Interviewer: The target is a flavin reductase from Micromonospora, possibly just one domain of it: MPKPSPHPDQPRPLAQPGRPAVTTHHPIKPDWTCGGCAGEWPCQTRRRELRAEYDRAPVSLALYLAAQLVDAAQDLAHVPAGHLHYRFLGGTR

The starting binder is a nanobody, numbered sequentially along its chain: QVQLQESGGGLVQAGGSLRLSCVASGRTISTDAVVWFRQAPGKERKFVAAILLSRIGYAESVKGRFTISRDNAKNTVHLQMNSLKPEDTAVYYCHSYDLRYGESYWGKGTQVTVSS

The two are predicted to dock like this:
Amino acid sequence: MPKPSPHPDQPRPLAQPGRPAVTTHHPIKPDWTCGGCAGEWPCQTRRRELRAEYDRAPVSLALYLAAQLVDAAQDLAHVPAGHLHYRFLGGTR
Amino acid sequence: QVQLQESGGGLVQAGGSLRLSCVASGRTISTDAVVWFRQAPGKERKFVAAILLSRIGYAESVKGRFTISRDNAKNTVHLQMNSLKPEDTAVYYCHSYDLRYGESYWGKGTQVTVSS
Repeated sequence: MPKPSPHPDQPRPLAQPGRPAVTTHHPIKPDWTCGGCAGEWPCQTRRRELRAEYDRAPVSLALYLAAQLVDAAQDLAHVPAGHLHYRFLGGTR
Repeated sequence: QVQLQESGGGLVQAGGSLRLSCVASGRTISTDAVVWFRQAPGKERKFVAAILLSRIGYAESVKGRFTISRDNAKNTVHLQMNSLKPEDTAVYYCHSYDLRYGESYWGKGTQVTVSS
């Protein structure tokens, strides 16, 4: 239910039978590692993509990341609260 | 000046119930991410439950026993705690995150003690 992705529609049928890329830097639950680089999600690449997708929309970006944090906190309940908060929301300051 | 005040803590026997409240003043928290944390003696604060608009999340250890809810008319978030266990003993803190300005607010905490 995030509405953070800007519109481009995913599919692009104009090229070879390959499919258009969207981000590969999605979270792999329940460990919340990045599917593209295997580090912690959100990774640096995903943060950059999100800032571009949410250009001039910082409240919407914060909402998206806060929603992800709610989900992540369930899986990562052993992580101290301040560390998890900073990981998802700290770079938006 | 923004303040969060928790209430509803106390001493209860295992199997009992408590209802915590977090009342905000100085701003409306209806669109904030509001999170309950708890801190047992000698340990770090740990996530318990969160509410953001219609999205709700729980720590695995409390799923099915605790329910978070929001009463926007009273600018309040609740944590209903049922089937309490001694391991639920902790100070419970309310935290509210302002998505517009990136500000965090903490209450002072309320003690919950569950005896065997």

What is the site like?

Designer: It is largely helical and hydrophobic, running from the target's Val59 to Gln74, with Ala81, His85, Leu89 and nearby loops completing it. The binder meets it with CDR2, CDR3 and the framework residues Phe37 and Phe47. All the structures and shifts in binding here are computed predictions, not measurements.

Interviewer: What do Arg100Gly and Ser104Arg do in the binder's CDR3?

Designer: Computed binding goes down. Arg100 only grazes the target's Val59, and Ser104 its His85. With both changed, the binder has no reliable placement. Glycine may loosen the loop, or arginine may crowd the edge of the site.

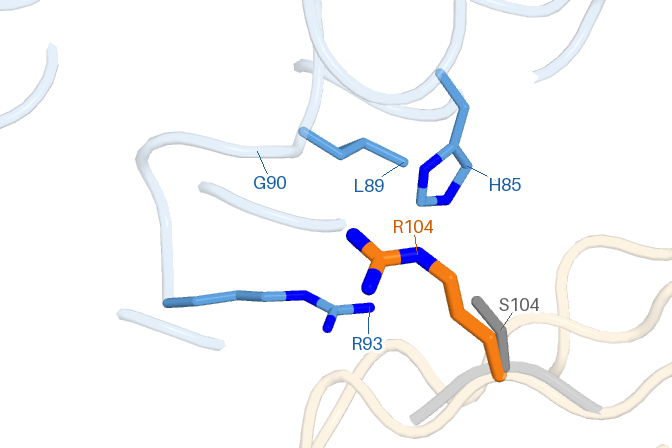
Ser104Arg laid onto the earlier pose near target His85, Leu89, Gly90 and Arg93, with the old side chain gray, the new one orange and target residues blue. Dashes in these pictures mark polar contacts in a single prediction; the discussion ignores those that don't recur across predictions.

Interviewer: And Leu53Tyr, in CDR2?

Designer: It comes out behind in the prediction. Leu53 lightly touches the target's Leu63, and with tyrosine the binding position becomes uncertain. So slight a contact doesn't explain the loss.

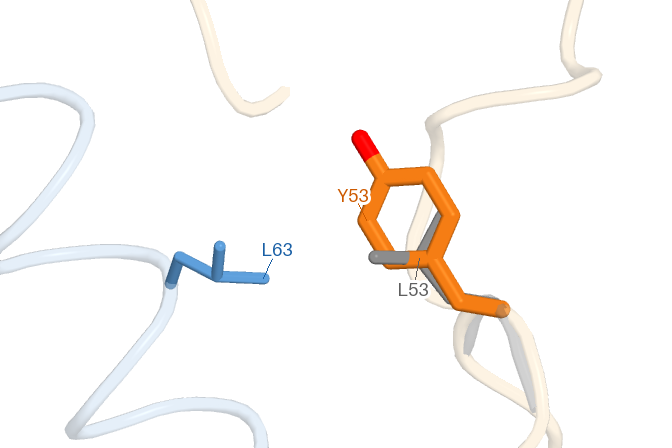
Leu53Tyr laid onto the earlier pose beside target Leu63.

Interviewer: What about Leu52Val, next door?

Designer: That is predicted to weaken binding. Leu52 rests against the target's Leu63, Ala66 and Ala67. Valine is also hydrophobic, but may be too short to reach the surface those small alanines leave open. Its own contacts are uncertain.

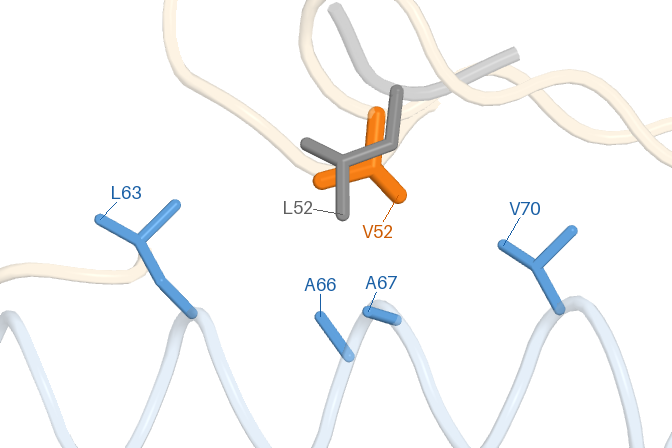
Leu52Val with target Leu63, Ala66, Ala67 and Val70.

Interviewer: How do Tyr97Trp and Ser104Glu fare?

Designer: Computed binding falls. In CDR3, Tyr97 lies against the target's His85 and Leu89, with Ser104 at the margin. The variant has no dependable pose, and either the larger ring or the new negative charge could be responsible.

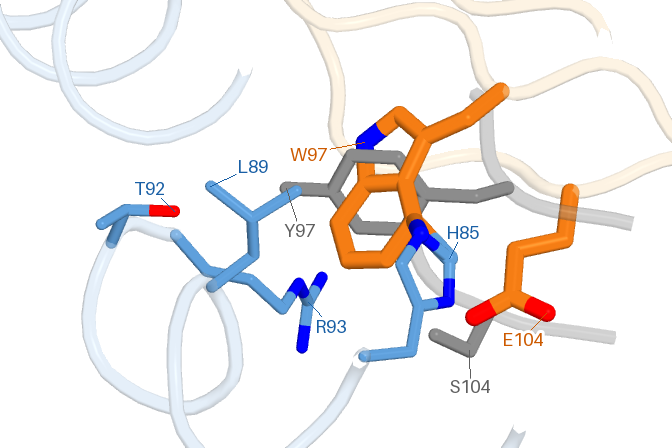
Tyr97Trp and Ser104Glu with target His85, Leu89, Thr92 and Arg93.

Interviewer: What happens with Arg55Met and Ile56Val in CDR2?

Designer: The design comes out behind in the prediction, with its placement unresolved. Arg55 lies along the target's Ala67 and Val70 and forms a salt bridge with Asp71, while Ile56 just brushes Val70. Methionine cannot pair with Asp71's charge, a plausible cause, though the valine may contribute.

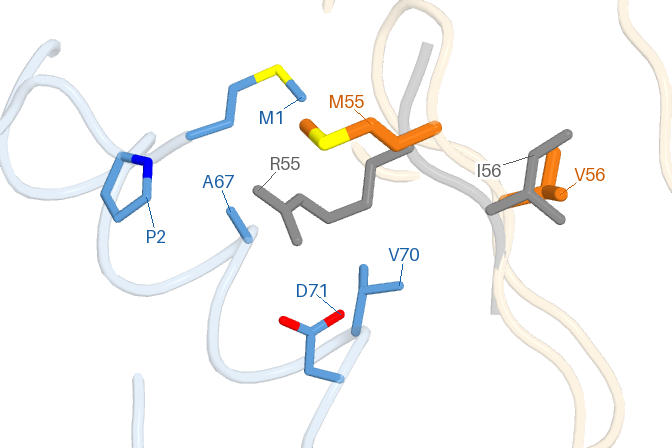
Arg55Met and Ile56Val laid onto the earlier pose near target Ala67, Val70 and Asp71.

Interviewer: And Gly102Ile alone?

Designer: Computed binding goes down. Gly102, in CDR3, makes only glancing contact with the target's Arg93, and the isoleucine version finds no clear position. The loop may need glycine's flexibility or small size, though the contacts don't show that.

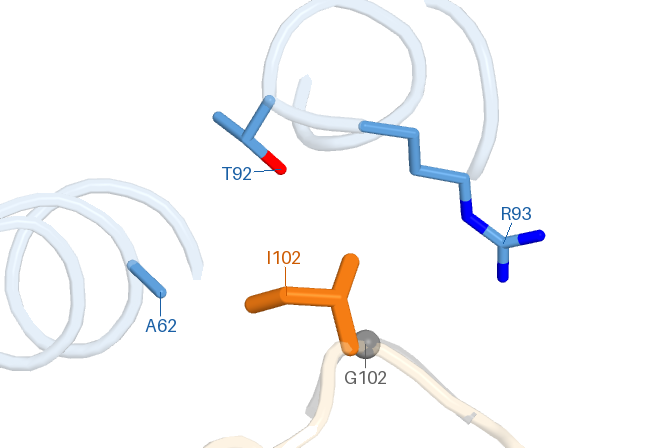
Gly102Ile laid onto the earlier pose near target Ala62, Thr92 and Arg93.

Interviewer: What about Leu52Phe with Arg55Asn?

Designer: Together they are predicted to weaken binding, and the pose is uncertain. Both original side chains sit on the target helix around Ala67. Phenylalanine may fit that surface poorly, while asparagine is short and uncharged and cannot form the salt bridge to Asp71.

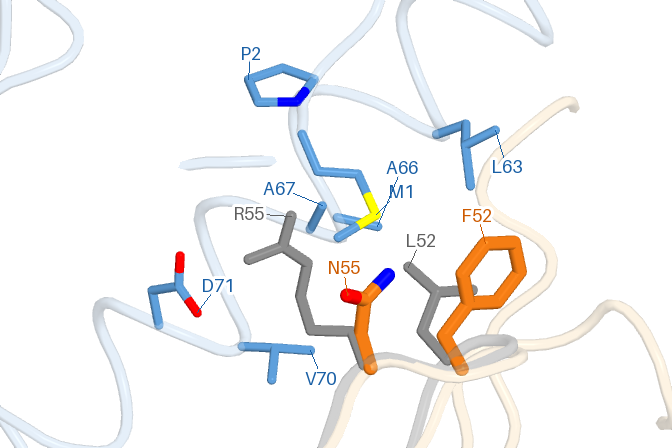
Leu52Phe and Arg55Asn laid onto the earlier pose near target Leu63, Ala66, Ala67, Val70 and Asp71.

Interviewer: How about Leu99Thr and Gly102Leu, both in CDR3?

Designer: Computed binding drops, with no settled placement. Leu99 covers the target's Ala62 and Leu63, where threonine would offer less hydrophobic surface. Gly102 again gains a bulky side chain, so either change could matter.

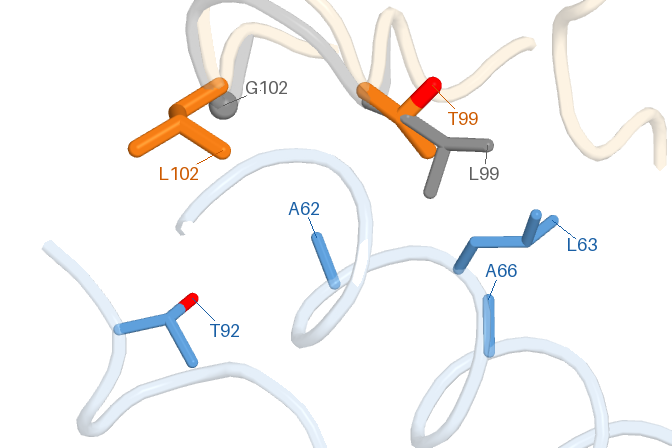
Leu99Thr and Gly102Leu laid onto the earlier pose near target Ala62, Leu63, Ala66 and Thr92.

Interviewer: What if Leu53Tyr is paired with Tyr58Asp?

Designer: That comes out behind in the prediction, so the starting sequence remains the best design so far. Tyr58, in CDR2, has a hydrogen bond involving the backbone with the target's Gln74, and the new pose is too uncertain to say whether it survives. Leu53Tyr is unfavorable alone, so aspartate's role is unclear.

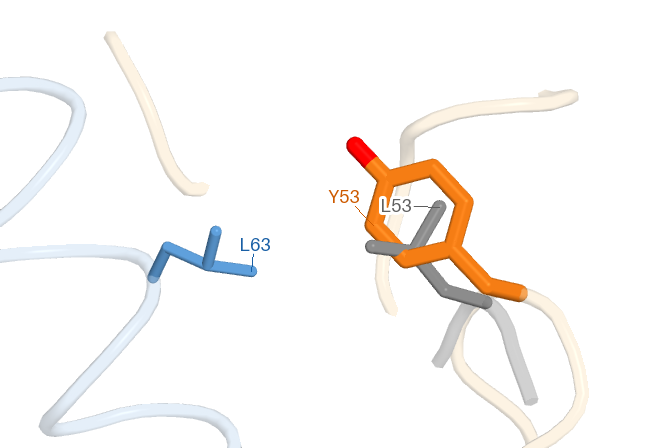
Leu53Tyr laid onto the earlier pose next to target Leu63.

Interviewer: What do Leu99Tyr and Arg100Lys do?

Designer: Computed binding goes up by a large margin, and both are kept in the best design so far. Tyr99 retains leucine's contacts with the target's Ala62 and Leu63 and also reaches Val59. Lys100, like arginine, only skims Val59. The ring's wider hydrophobic coverage may help, but this pair doesn't isolate it.

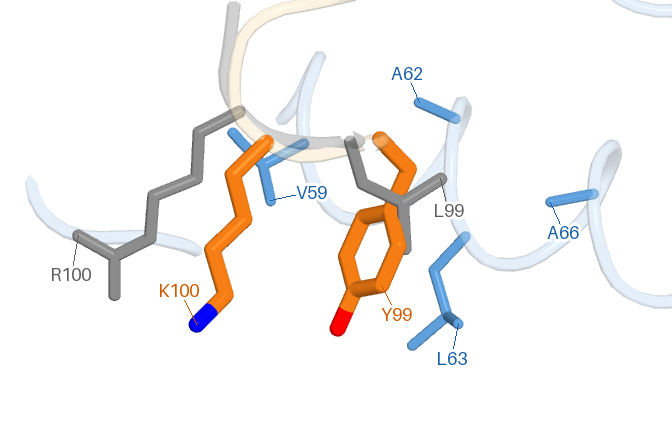
Leu99Tyr and Arg100Lys with target Val59, Ala62, Leu63 and Ala66.

Interviewer: From there, what about Lys100Phe and Tyr101Leu?

Designer: They are predicted to strengthen binding, and both carry forward. Phe100 settles against the target's Val59, which lysine hardly touches, and a nonpolar ring suits valine. Tyr101's faint contact with the target's Arg93 goes, and Leu101 has no lasting partner. The contacts point toward phenylalanine, but leucine could help by shaping the loop.

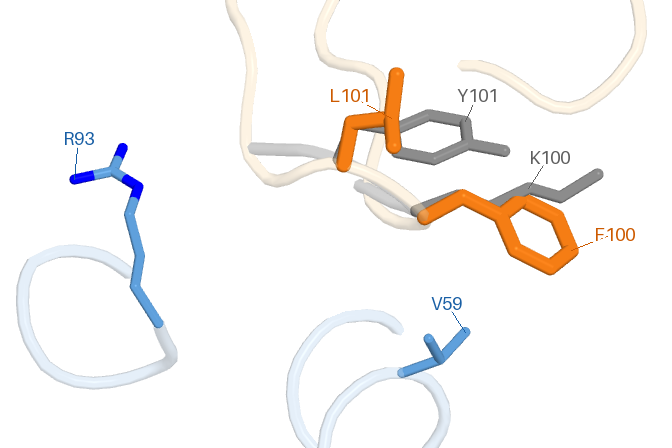
Lys100Phe and Tyr101Leu with target Val59 and Arg93.

Interviewer: How does that design take Leu52Pro and Leu53Tyr?

Designer: Computed binding goes down sharply, and no reliable pose emerges. Leu52 here spans the target's Leu63, Ala66, Ala67 and Val70. Proline has less reach and restricts the backbone, so it may distort CDR2. It also comes with the tyrosine that is unfavorable beside Leu63 in the starting design.

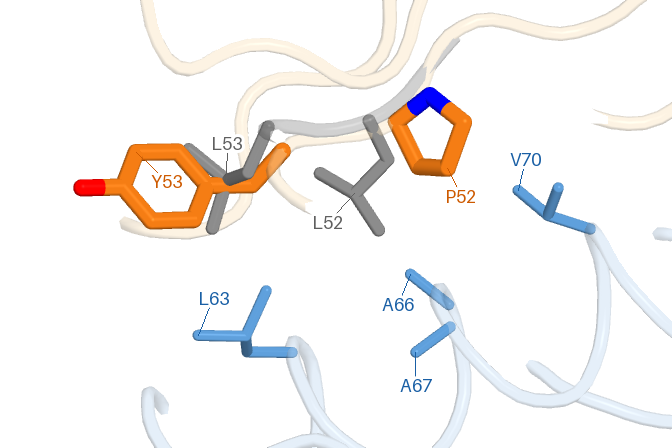
Leu52Pro and Leu53Tyr laid onto the earlier pose near target Leu63, Ala66, Ala67 and Val70.

Interviewer: And Arg55Ser with Tyr97Asn?

Designer: That design comes out far behind in the prediction, with no clear placement. Arg55 supplies the salt bridge to the target's Asp71, and Tyr97 here fits against Ala66, His85 and Leu89. Small polar replacements probably give up both the charge pairing and the ring's packing.

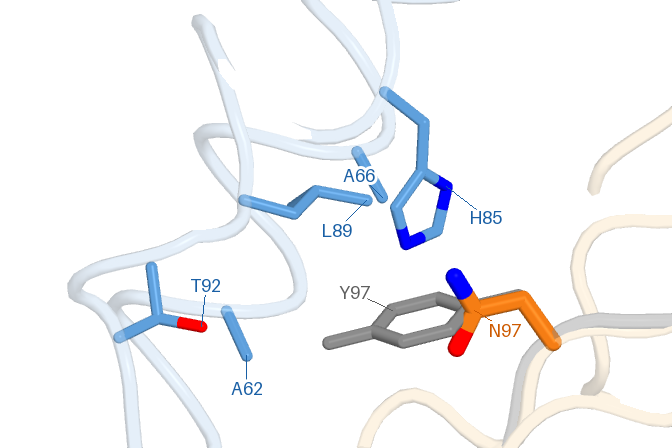
Tyr97Asn laid onto the earlier pose near target Ala62, Ala66, His85, Leu89 and Thr92.

Interviewer: What about Tyr58Leu and Tyr97Leu?

Designer: They are predicted to weaken binding greatly. Tyr58 has its hydrogen bond to the target's Gln74 and Tyr97 its contacts around His85, but the variant's contacts are uncertain. Leucine is hydrophobic without being broad or flat, so ring shape may matter at one or both positions.

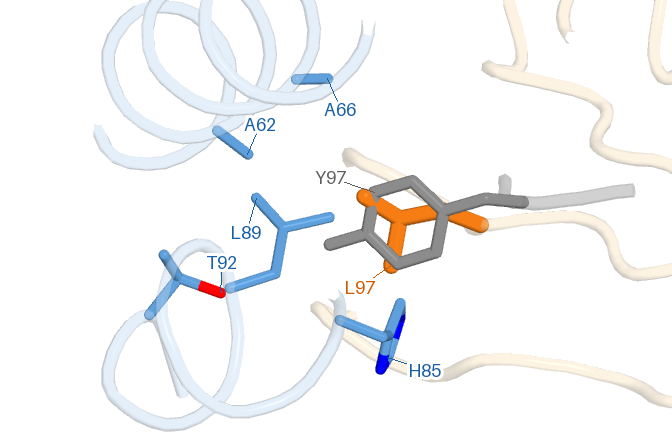
Tyr97Leu with target Ala62, Ala66, His85, Leu89 and Thr92.

Interviewer: What does Ala33Leu do in CDR1?

Designer: Computed binding rises substantially, making this the best design so far. Ala33 has no consistent contact, whereas Leu33 lightly touches the target's Ala66, Leu69, Val70 and Leu89. This lone change earns the credit, probably by filling a hydrophobic gap. The binder's Arg55 loses some packing against Asp71 but keeps the salt bridge.

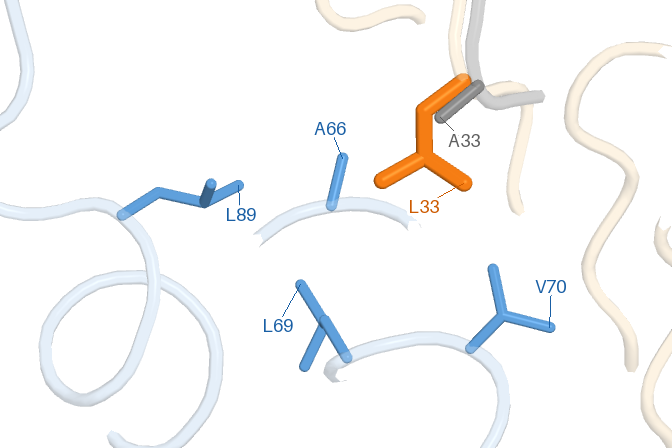
Ala33Leu with target Ala66, Leu69, Val70 and Leu89.

Interviewer: What if Tyr99Leu and Phe100Arg restore the original residues there?

Designer: Computed binding stays about level, and the changes are not kept. Leu99 holds the target's Ala62 and Leu63 but loses Val59. Arg100 lies against Val59 and adds a hydrogen bond involving the backbone with Arg93. In the framework, Arg45, Lys46 and Phe47 lose contacts with the target's Ala81, His78 and Ala77, respectively. Gains and losses may offset each other.

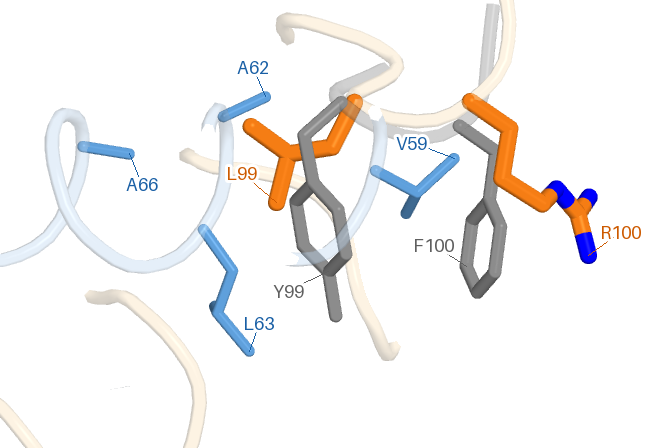
Tyr99Leu and Phe100Arg with target Val59, Ala62, Leu63 and Ala66.

Interviewer: And Arg55Met with Ala59Ile, in the binder's CDR2?

Designer: The pair comes out far behind in the prediction. Met55 still lies along the target's Ala67 and Val70, but the salt bridge to Asp71 is gone. Ile59 presses on the target's Ala77, which alanine only grazes, while the binder's Phe47 loses Gln74 and Ala77. The missing charge fits the other results at position 55, though isoleucine may also displace Phe47.

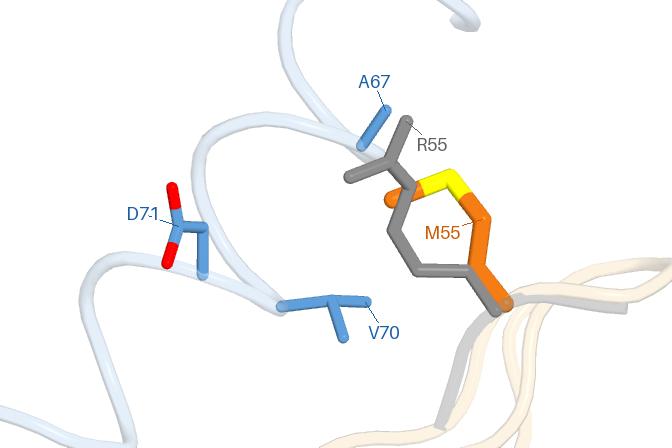
Arg55Met with target Ala67, Val70 and Asp71.

Interviewer: What does Tyr99Leu do by itself?

Designer: Computed binding is essentially unchanged, so tyrosine stays. Leucine again keeps the target's Ala62 and Leu63 without reaching Val59, and the binder's Lys46 loses His78. With Leu33, Phe100 and Leu101 present, the ring seems dispensable, which cautions against crediting it with the whole earlier gain.

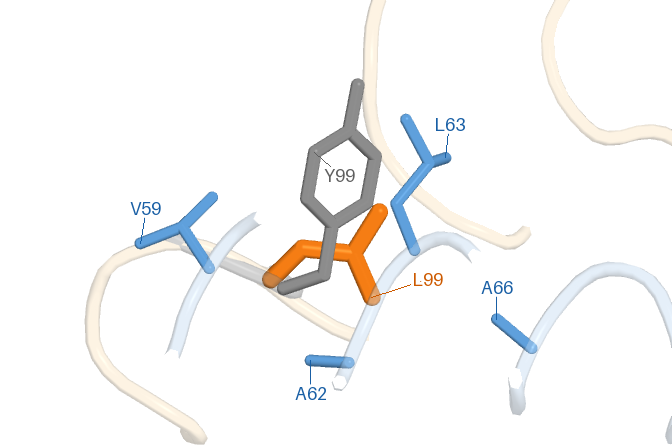
Tyr99Leu with target Val59, Ala62, Leu63 and Ala66.

Interviewer: Which design is best overall?

Designer: The one carrying Ala33Leu, Leu99Tyr, Arg100Phe and Tyr101Leu, which has a confidently modelled interface and comes out far ahead of the start in the prediction: QVQLQESGGGLVQAGGSLRLSCVASGRTISTDLVVWFRQAPGKERKFVAAILLSRIGYAESVKGRFTISRDNAKNTVHLQMNSLKPEDTAVYYCHSYDYFLGESYWGKGTQVTVSS

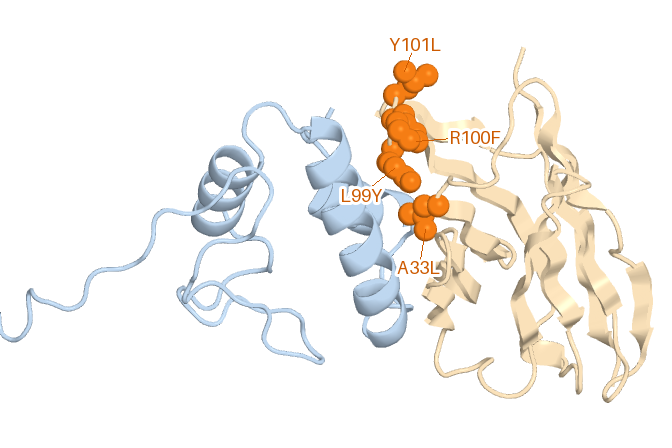
The final complex, with the target pale blue, the binder pale orange and side chains that differ from the start as orange spheres.

Interviewer: So what does this target want from a binder?

Designer: The predictions favor hydrophobic coverage of its helical face, with a charge pair alongside. On the binder, that means leucine at 33 near the target's Leu69 and Leu89, leucine at 52 over Leu63, Ala66 and Ala67, and arginine at 55 for Asp71. Position 99 takes tyrosine or leucine against Ala62 and Leu63, and 100 can meet Val59 with phenylalanine or, alongside Leu99, arginine.

They also favor keeping Tyr97 against the target's His85 and Leu89, and Tyr58 by Gln74, although neither is changed alone. The framework completes the modelled interface, with Phe37 and residues 44 to 47 meeting the target from Ala73 to Ala81. The predictions argue against shortening Leu52, putting tyrosine at 53 or adding bulk at Gly102, and every design that gives up Arg55's positive charge falls behind.